# Side-chain recognition in a minibinder for a Legionella CYTH protein

The target is a CYTH domain-containing protein from Legionella.

Target sequence: MVKFVEVEHKFCFNDKQSFEKTESAIIQLHPLQDYEIDVAERYFLVEGLNHFIIRHKVDEEKQSLTLKSFDIGEDSETRMEIDIPLAQEQGDLLQEVEKFIAAFNTYKEYKLTKHLKVFHFAEAEVILYQANSQDKEVFALEIESTKAYKNQALKHIKEFELQLGLDERLREKRCLFELLFAS

Starting binder sequence: SIDYENLTEEQKEQIREYITPFFQGVVKLTGGDKENAKKFAQAFFDLLKATAKRQKKDRKYAKIIVRTLKAVFKANGIDVDIDPDDLDKDN

A model of the two together, with the target as the first chain:
């Protein structure tokens, strides 16, 4: 099934030592692949367009524009995401993106960067990252399931939590946008 | 990962179902201003056209999105002059 509903759990770290120890624990689970990448993201919050936030994401390989379900205060365990396809080369469609965003009358733009370490497993992606806005820094782990159904997705996510020694009661329910930009 | 060239009918319906509320929200934003709605539709279509010239594998997916925009707008009395088949053109 095409997966437009993202199912994930997030954990935040208060210190770099715990963040770095977690990387070692993930590697011991023998990921099929791993890579490291820097990403620049812009979030657009359009006045009057309730329940959606627009994300433009750029990395060394590609760009994407994503429509994300968004409601402040709701648990971020599940989110709807629809990608609008963009060219793979960085910067190639920047004018068209700007023209599209400009077609909305009133919006606020929020910028962040991420340094991601992505670990691919058969049933999940485990993403360890540092995210920065102008004023804030977040160190986090996200476990995203590749399964189409929420129950199967959560089962696999919880298996990884147990293997990594993560306490589900300490799960961060706020999405990254809230962590970086909400006051 | 999503195979946008080989979408099942279930997947196509999920795409339509998920993006419909977004286009309904856009129509609401226009407050009945049909010309503003048409400007949005054209800007969005121009973005998809630029992408489709470079990534032919995404053309079927882009057409589903454009057809959904047209359907939602038409249901709200807004006829947009965009042709999804223009996404197949190389030049």
């Amino acid at each position: 099934m095409v997966k437009f509903v993202e199912v994930e759990h997030k954990f935040c770290f208060n210190d770099k030592q715990s963040f770095e120890k977690t990387e070692s624990a993930i590697i011991q689970l023998h990921p099929l692949q791993d890579y490291e990448i820097d990403v620049a993201e812009r979030y657009f919050l359009v006045e009057g367009l309730n329940h959606f936030i627009i994300r433009h994401k750029v990395d060394e390989e590609k760009q994407s524009l994503t429509l994300k379900s968004f409601d402040i205060g709701e648990d971020s365990e599940t989110r709807m995401e629809i990608d609008i396809p963009l060219a793979q080369e960085q910067g190639d469609l920047l004018q068209e993106v700007e023209k599209f965003i400009a077609a909305f009358n009133t919006y606020k733009e929020y910028k962040l960067t991420k340094h991601l370490k992505v670990f691919h497993f058969a049933e999940a992606e485990v993403i360890l990252y540092q995210a920065n806005s102008q004023d804030k820094e977040v160190f986090a782990l996200e476990i995203e399931s590749t399964k189409a159904y929420k129950n199967q997705a959560l089962k696999h996510i919880k298996e990884f939590e147990l293997q990594l020694g993560l306490d589900e009661r300490l799960r961060e329910k706020r999405c990254l946008f809230e962590l970086l930009f909400a006051s | 990962s999503i195979d946008y060239e080989n979408l099942t009918e279930e997947q196509k319906e999920q795409i339509r179902e998920y993006i419909t509320p977004f286009f309904q929200g856009v129509v609401k934003l226009t407050g009945g201003d049909k010309e503003n709605a048409k400007k949005f539709a054209q800007a969005f279509f121009d973005l998809l056209k630029a992408t489709a010239k470079r990534q032919k594998k995404d053309r079927k997916y882009a057409k589903i999105i454009v057809r959904t925009l047209k359907a939602v707008f038409k249901a709200n009395g807004i006829d947009v002059d965009i042709d999804p088949d223009d996404l197949d053109k190389d030049n």

The structures and effects described here are a model's predictions, plausible but untested by experiment.

## Helix 1 and the surface around target Pro85

Round 1 makes the substitution Y18F in binder helix 1, where Tyr18 touches target Phe4, Val5, Met80 and Ile82. The change is predicted to be neutral, so the starting binder remains the parent sequence, the best design so far. Phe18 trades Phe4 and Val5 for target Phe52, Leu67, Lys68 and Glu81, perhaps an even exchange.

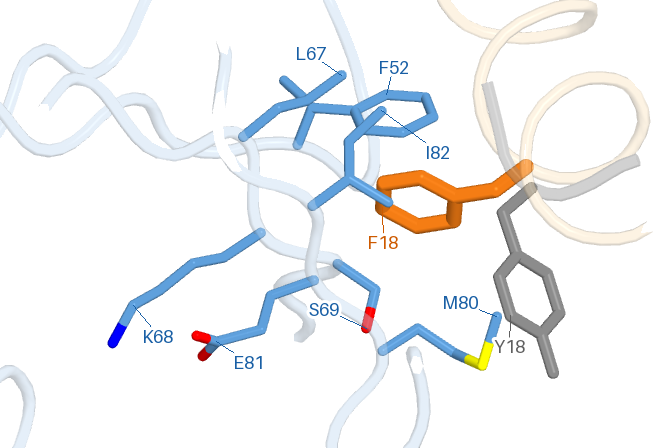
Y18F, with the old side chain gray, the new one orange, and target residues including Phe52, Leu67 and Ile82 blue. Throughout, dashed lines are the polar contacts of just the one model drawn; the text follows the consensus of the predictions, so the two can differ.

Round 2 tests Q55E in a binder loop, where Gln55 touches target Ala87 and hydrogen-bonds to the Leu86 backbone. Predicted binding is essentially unchanged, and Gln55 stays. Glutamate keeps the Ala87 contact without the hydrogen bond, suggesting that this bond contributes little.

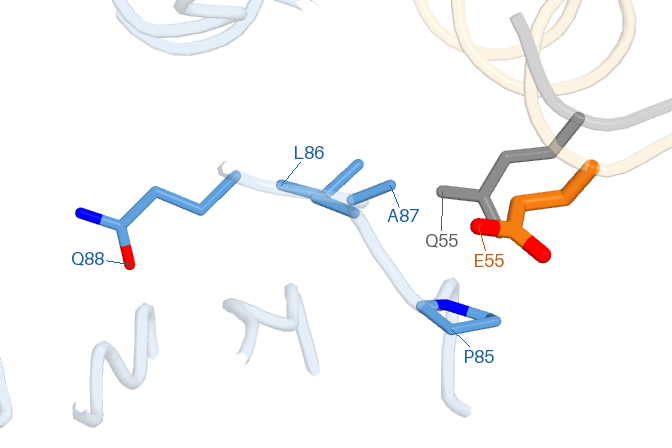
Q55E beside target Pro85, Leu86 and Ala87.

In round 3, I19M replaces a helix 1 isoleucine resting against target Leu67. This is predicted to strengthen binding and enters the parent sequence. Met19 reaches target Ile82 as well as Leu67, so its longer, flexible chain probably fills this hydrophobic patch better.

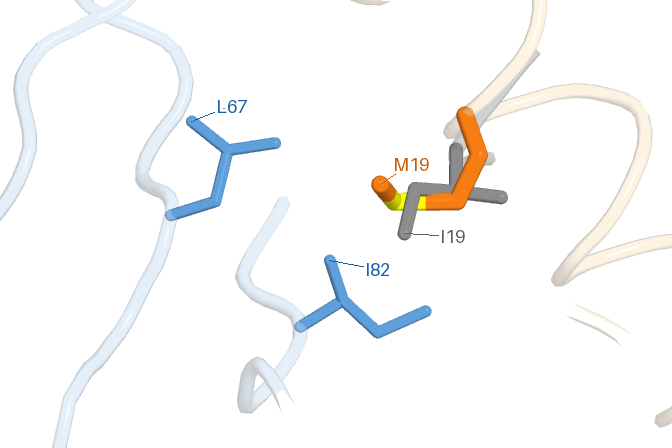
I19M with target Leu67 and Ile82.

Round 4 shortens a side chain farther along helix 1 with L29A; the leucine touches target Gly48. The substitution is predicted to weaken binding greatly and is discarded. Ala29 still meets Gly48 and also touches target Phe104, but binder Leu47 and Ala50 lose contact with the target helix around Glu96. Removing bulk here may alter how the whole binder sits.

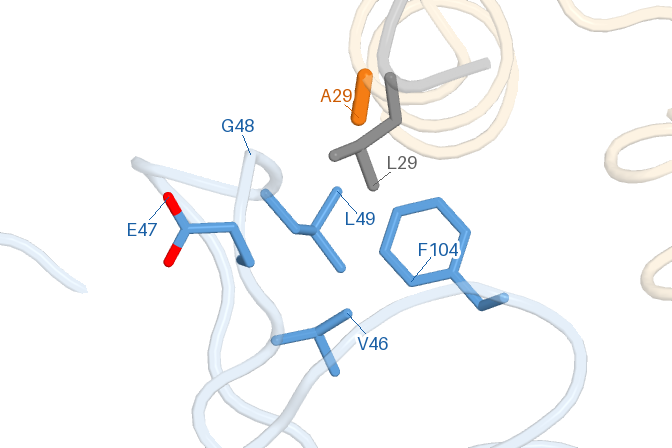
L29A near target Gly48, Leu49 and Phe104.

Round 5 introduces D58L in helix 3, where Asp58 has no persistent target partner in the current parent sequence. Leucine is predicted to boost binding and is carried forward. It lies against target Pro85, whose nonpolar ring likely suits a hydrocarbon neighbor better than a carboxylate.

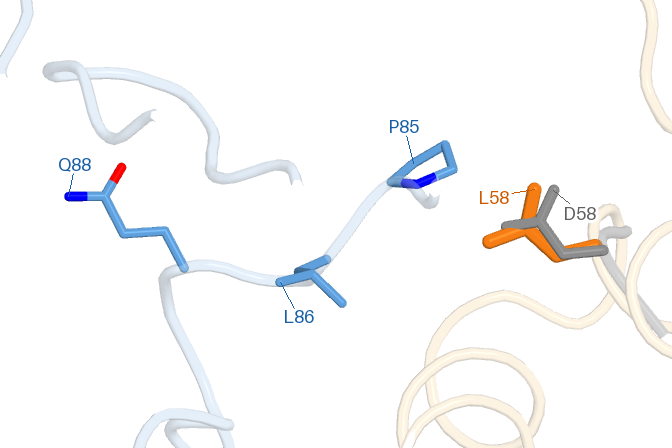
D58L beside target Pro85, Leu86 and Gln88.

## The binder's aromatic positions and helix 2

Round 6 combines F40Y and T51I in helix 2. Phe40 touches target Phe100, Ala103 and Phe104, while Thr51 touches target Leu86 and hydrogen-bonds to the Pro85 backbone. The pair is predicted to be deleterious and is dropped. Tyr40 loses Phe100, and Ile51 keeps Leu86 but loses the hydrogen bond. Either adding a hydroxyl to a hydrophobic patch or removing a bonded one could be responsible.

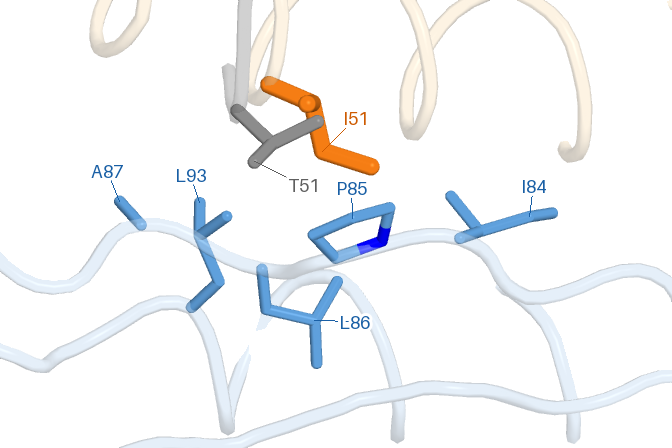
T51I among target Ile84, Pro85 and Leu86.

Round 7 pairs P21I in helix 1 with Y61D in helix 3. Pro21 meets target Phe52; Tyr61 touches target Phe4 and Asp83, hydrogen-bonding to the latter's backbone. Together they are predicted to be neutral, and neither is kept. Ile21 adds target Ile72, while Asp61 retains Phe4 and bonds to the backbone of target Val2 instead. Contacts at the binder's N-terminus also rearrange, so gains and losses may cancel.

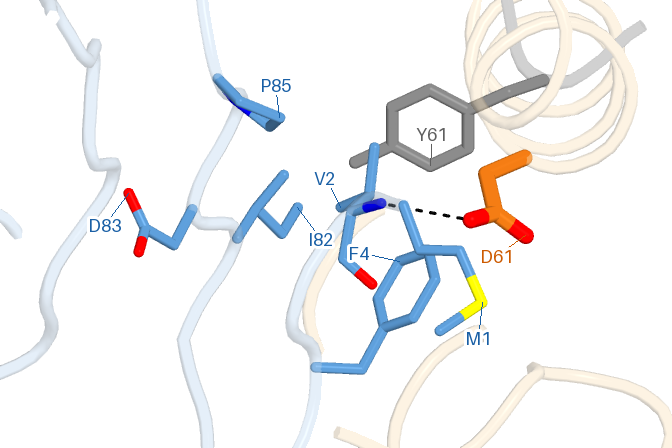
Y61D with target Val2, Phe4 and Asp83.

In round 8, E10D and A50G shorten residues in helices 1 and 2. Glu10 hydrogen-bonds to the backbone of target Met1, and Ala50 touches target Glu96. Little change in binding is predicted, and the parent sequence stands. Asp10 has no lasting partner and Gly50 only grazes target Leu93, which suggests that the original contacts are peripheral.

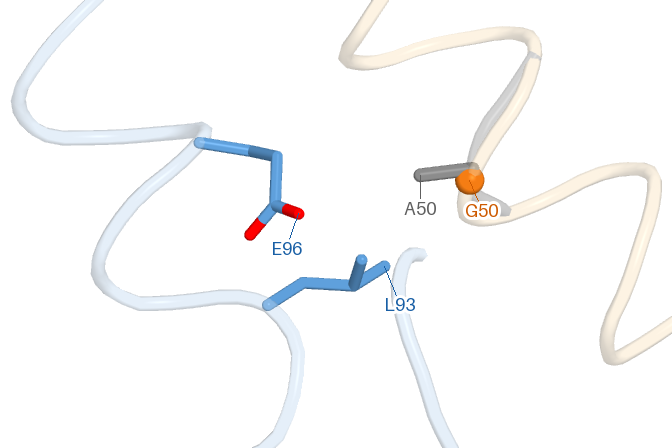
A50G near target Leu93 and Glu96.

Round 9 applies Y18F together with F40I. Here Tyr18 touches target Met80 and Ile82, and Phe40 touches target Phe100, Ala103 and Phe104. The combination is predicted to be beneficial, and both substitutions join the parent sequence. Phe18 adds target Phe52, Leu67, Lys68 and Glu81. Ile40 gives up Phe100, which now meets binder Ala43, and binder Gln55 gains a hydrogen bond to the target Pro85 backbone. The nonpolar surfaces may fit together better, but Y18F alone is neutral in an earlier background and F40I is never tested alone, so the credit cannot be divided.

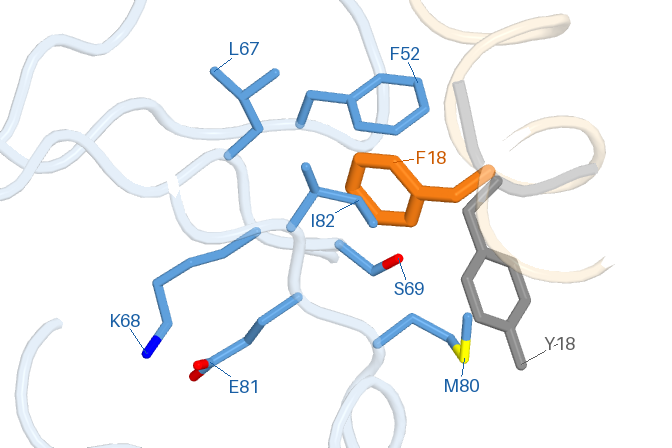
Y18F among target Phe52, Leu67, Met80 and Ile82.

## The target's helix and N-terminal segment

Round 10 enlarges binder Ala50, which touches target Glu96, through A50Y. It is predicted to leave binding about the same and is not retained. Tyr50 keeps Glu96 and adds target Leu94. Tolerance of both glycine and tyrosine suggests an open position at the rim.

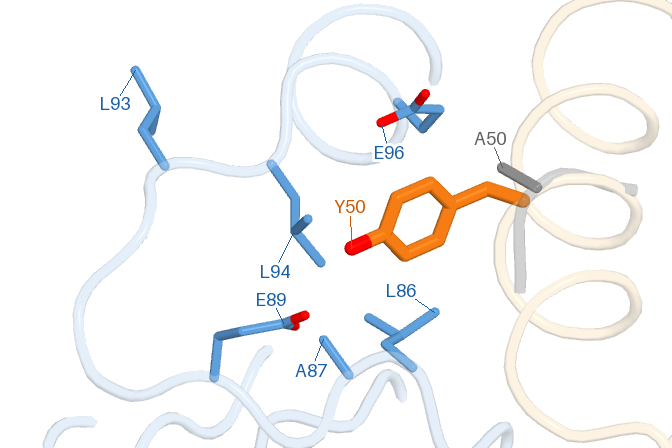
A50Y beside target Leu93, Leu94 and Glu96.

Round 11 brings Q11Y in helix 1 and K39M in helix 2. Gln11 contacts target Val2 and Phe4, and Lys39 contacts target Ala103. The predicted effect is neutral, so both are set aside. Tyr11 adds target Lys3, Met39 only brushes Ala103, and binder Gln55 loses its hydrogen bond, possibly offsetting any gain.

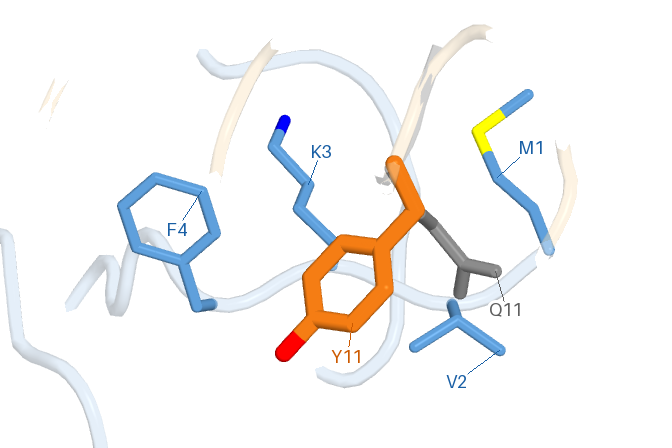
Q11Y with target Val2, Lys3 and Phe4.

In round 12, I15L moves the branch point of a helix 1 side chain lying against target Phe4. It is predicted neither to boost nor to diminish binding, and Ile15 stays. Leu15 meets target Ile82 instead, apparently exchanging one hydrophobic partner for a comparable one.

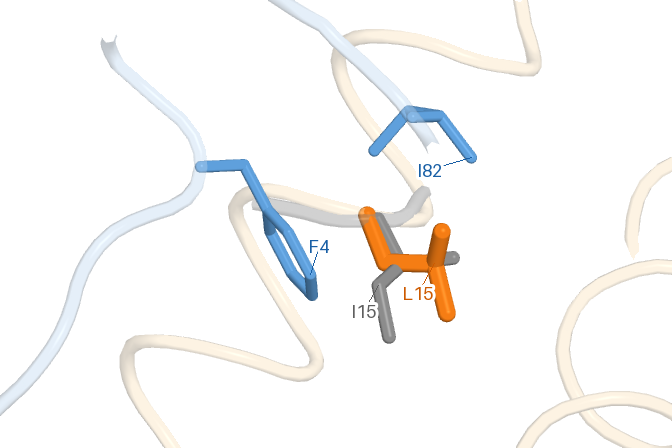
I15L with target Phe4 and Ile82.

Round 13 tests A43V in helix 2, where alanine touches target Phe100. Predicted binding holds steady, leaving the parent sequence as it is. Val43 also reaches target Lys99, but binder Leu47 loses target Val97, so the extra bulk may simply redistribute contact along the helix.

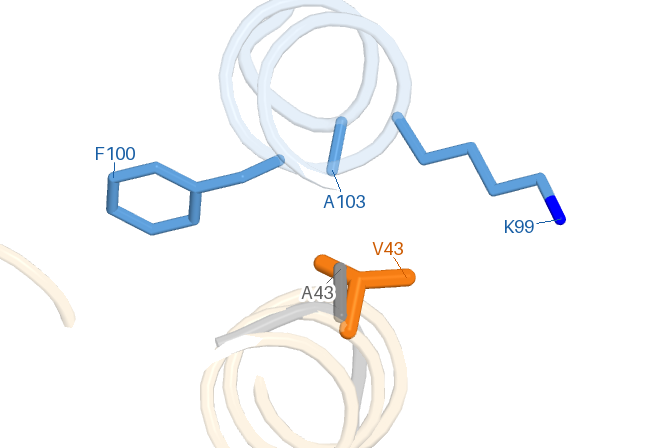
A43V near target Lys99, Phe100 and Ala103.

Round 14 couples Q14E with I15L; both original helix 1 residues touch target Phe4. The pair is predicted to be neutral and is not adopted. Both new residues keep Phe4 and Leu15 adds target Ile82, while binder Gln11 loses Phe4. The added negative charge seems to be tolerated.

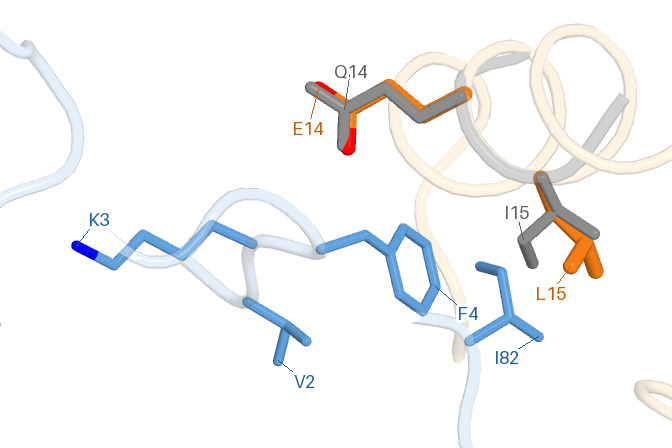
Q14E and I15L beside target Val2, Phe4 and Ile82.

## The target's loops

In round 15, R54M removes a charge from helix 2, where Arg54 lies against target Ala87 and Leu93. No appreciable effect on binding is predicted, and arginine remains. Met54 touches target Asp92 and Leu93. The starting design's salt bridge to Asp92 is already absent from this parent sequence, which may explain why the charge is dispensable.

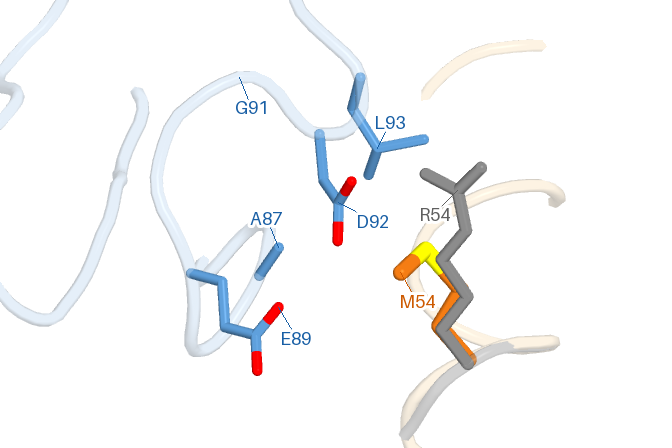
R54M near target Ala87, Asp92 and Leu93.

Round 16 makes L29M, with binder Leu29 now touching target Gly48, Leu49 and Phe104. Methionine is predicted to be neutral and is not kept. It exchanges Leu49 for target Val46. Read alongside L29A, this suggests that nonpolar bulk matters more here than exact shape.

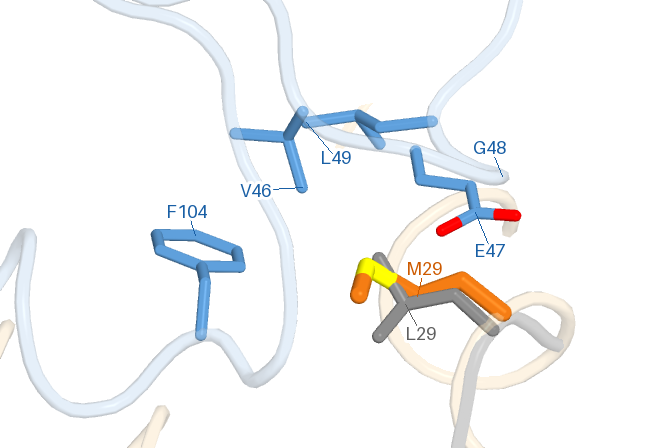
L29M among target Val46, Gly48, Leu49 and Phe104.

Round 17 introduces Q14V at the binder glutamine beside target Phe4. Binding is predicted to stay much the same, and Gln14 is retained. Valine also touches Phe4, so this contact appears indifferent to polarity.

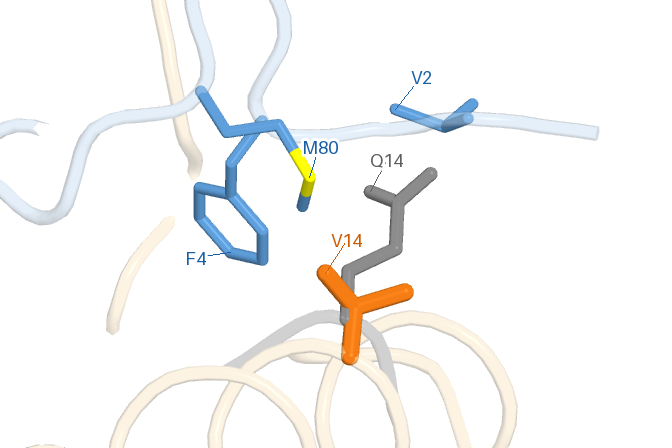
Q14V with target Val2, Phe4 and Met80.

## The interface as a whole

The best design is the parent sequence from round 9, carrying Y18F, I19M, F40I and D58L. Together these substitutions are predicted to strengthen binding greatly over the start, and the interface is modelled with confidence.

Final binder sequence: SIDYENLTEEQKEQIREFMTPFFQGVVKLTGGDKENAKKIAQAFFDLLKATAKRQKKLRKYAKIIVRTLKAVFKANGIDVDIDPDDLDKDN

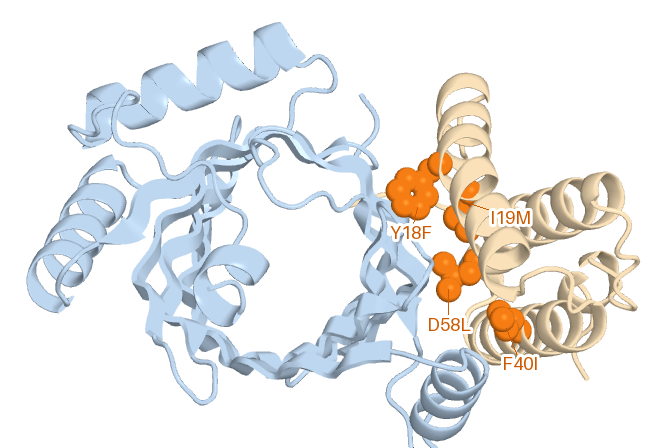
The final complex, with the target pale blue, the binder pale orange, and side chains that differ from the start as orange spheres.

The predictions favor a broad hydrophobic binder face. On helix 1, Phe18, Met19 and Phe22 cover the target strands around Phe52, Leu67 and Ile82, with methionine preferred to isoleucine at position 19. Position 29 calls for a sizeable nonpolar side chain, such as leucine or methionine. On helix 2, Ile40 and the unvaried Phe44 and Leu47 cover the target surface from Glu96 to Phe104, along with Ile84 and Leu86. On helix 3, leucine is preferred to aspartate at position 58, beside target Pro85.

Binder Thr51, Gln55 and Tyr61 add hydrogen bonds to the target backbone, although the latter two appear replaceable. Binder positions 11, 14, 15, 43, 50 and 54 accept the alternatives tried without predicted gain. The predictions argue against pairing Tyr40 with Ile51 and, most strongly, against shrinking position 29 to alanine.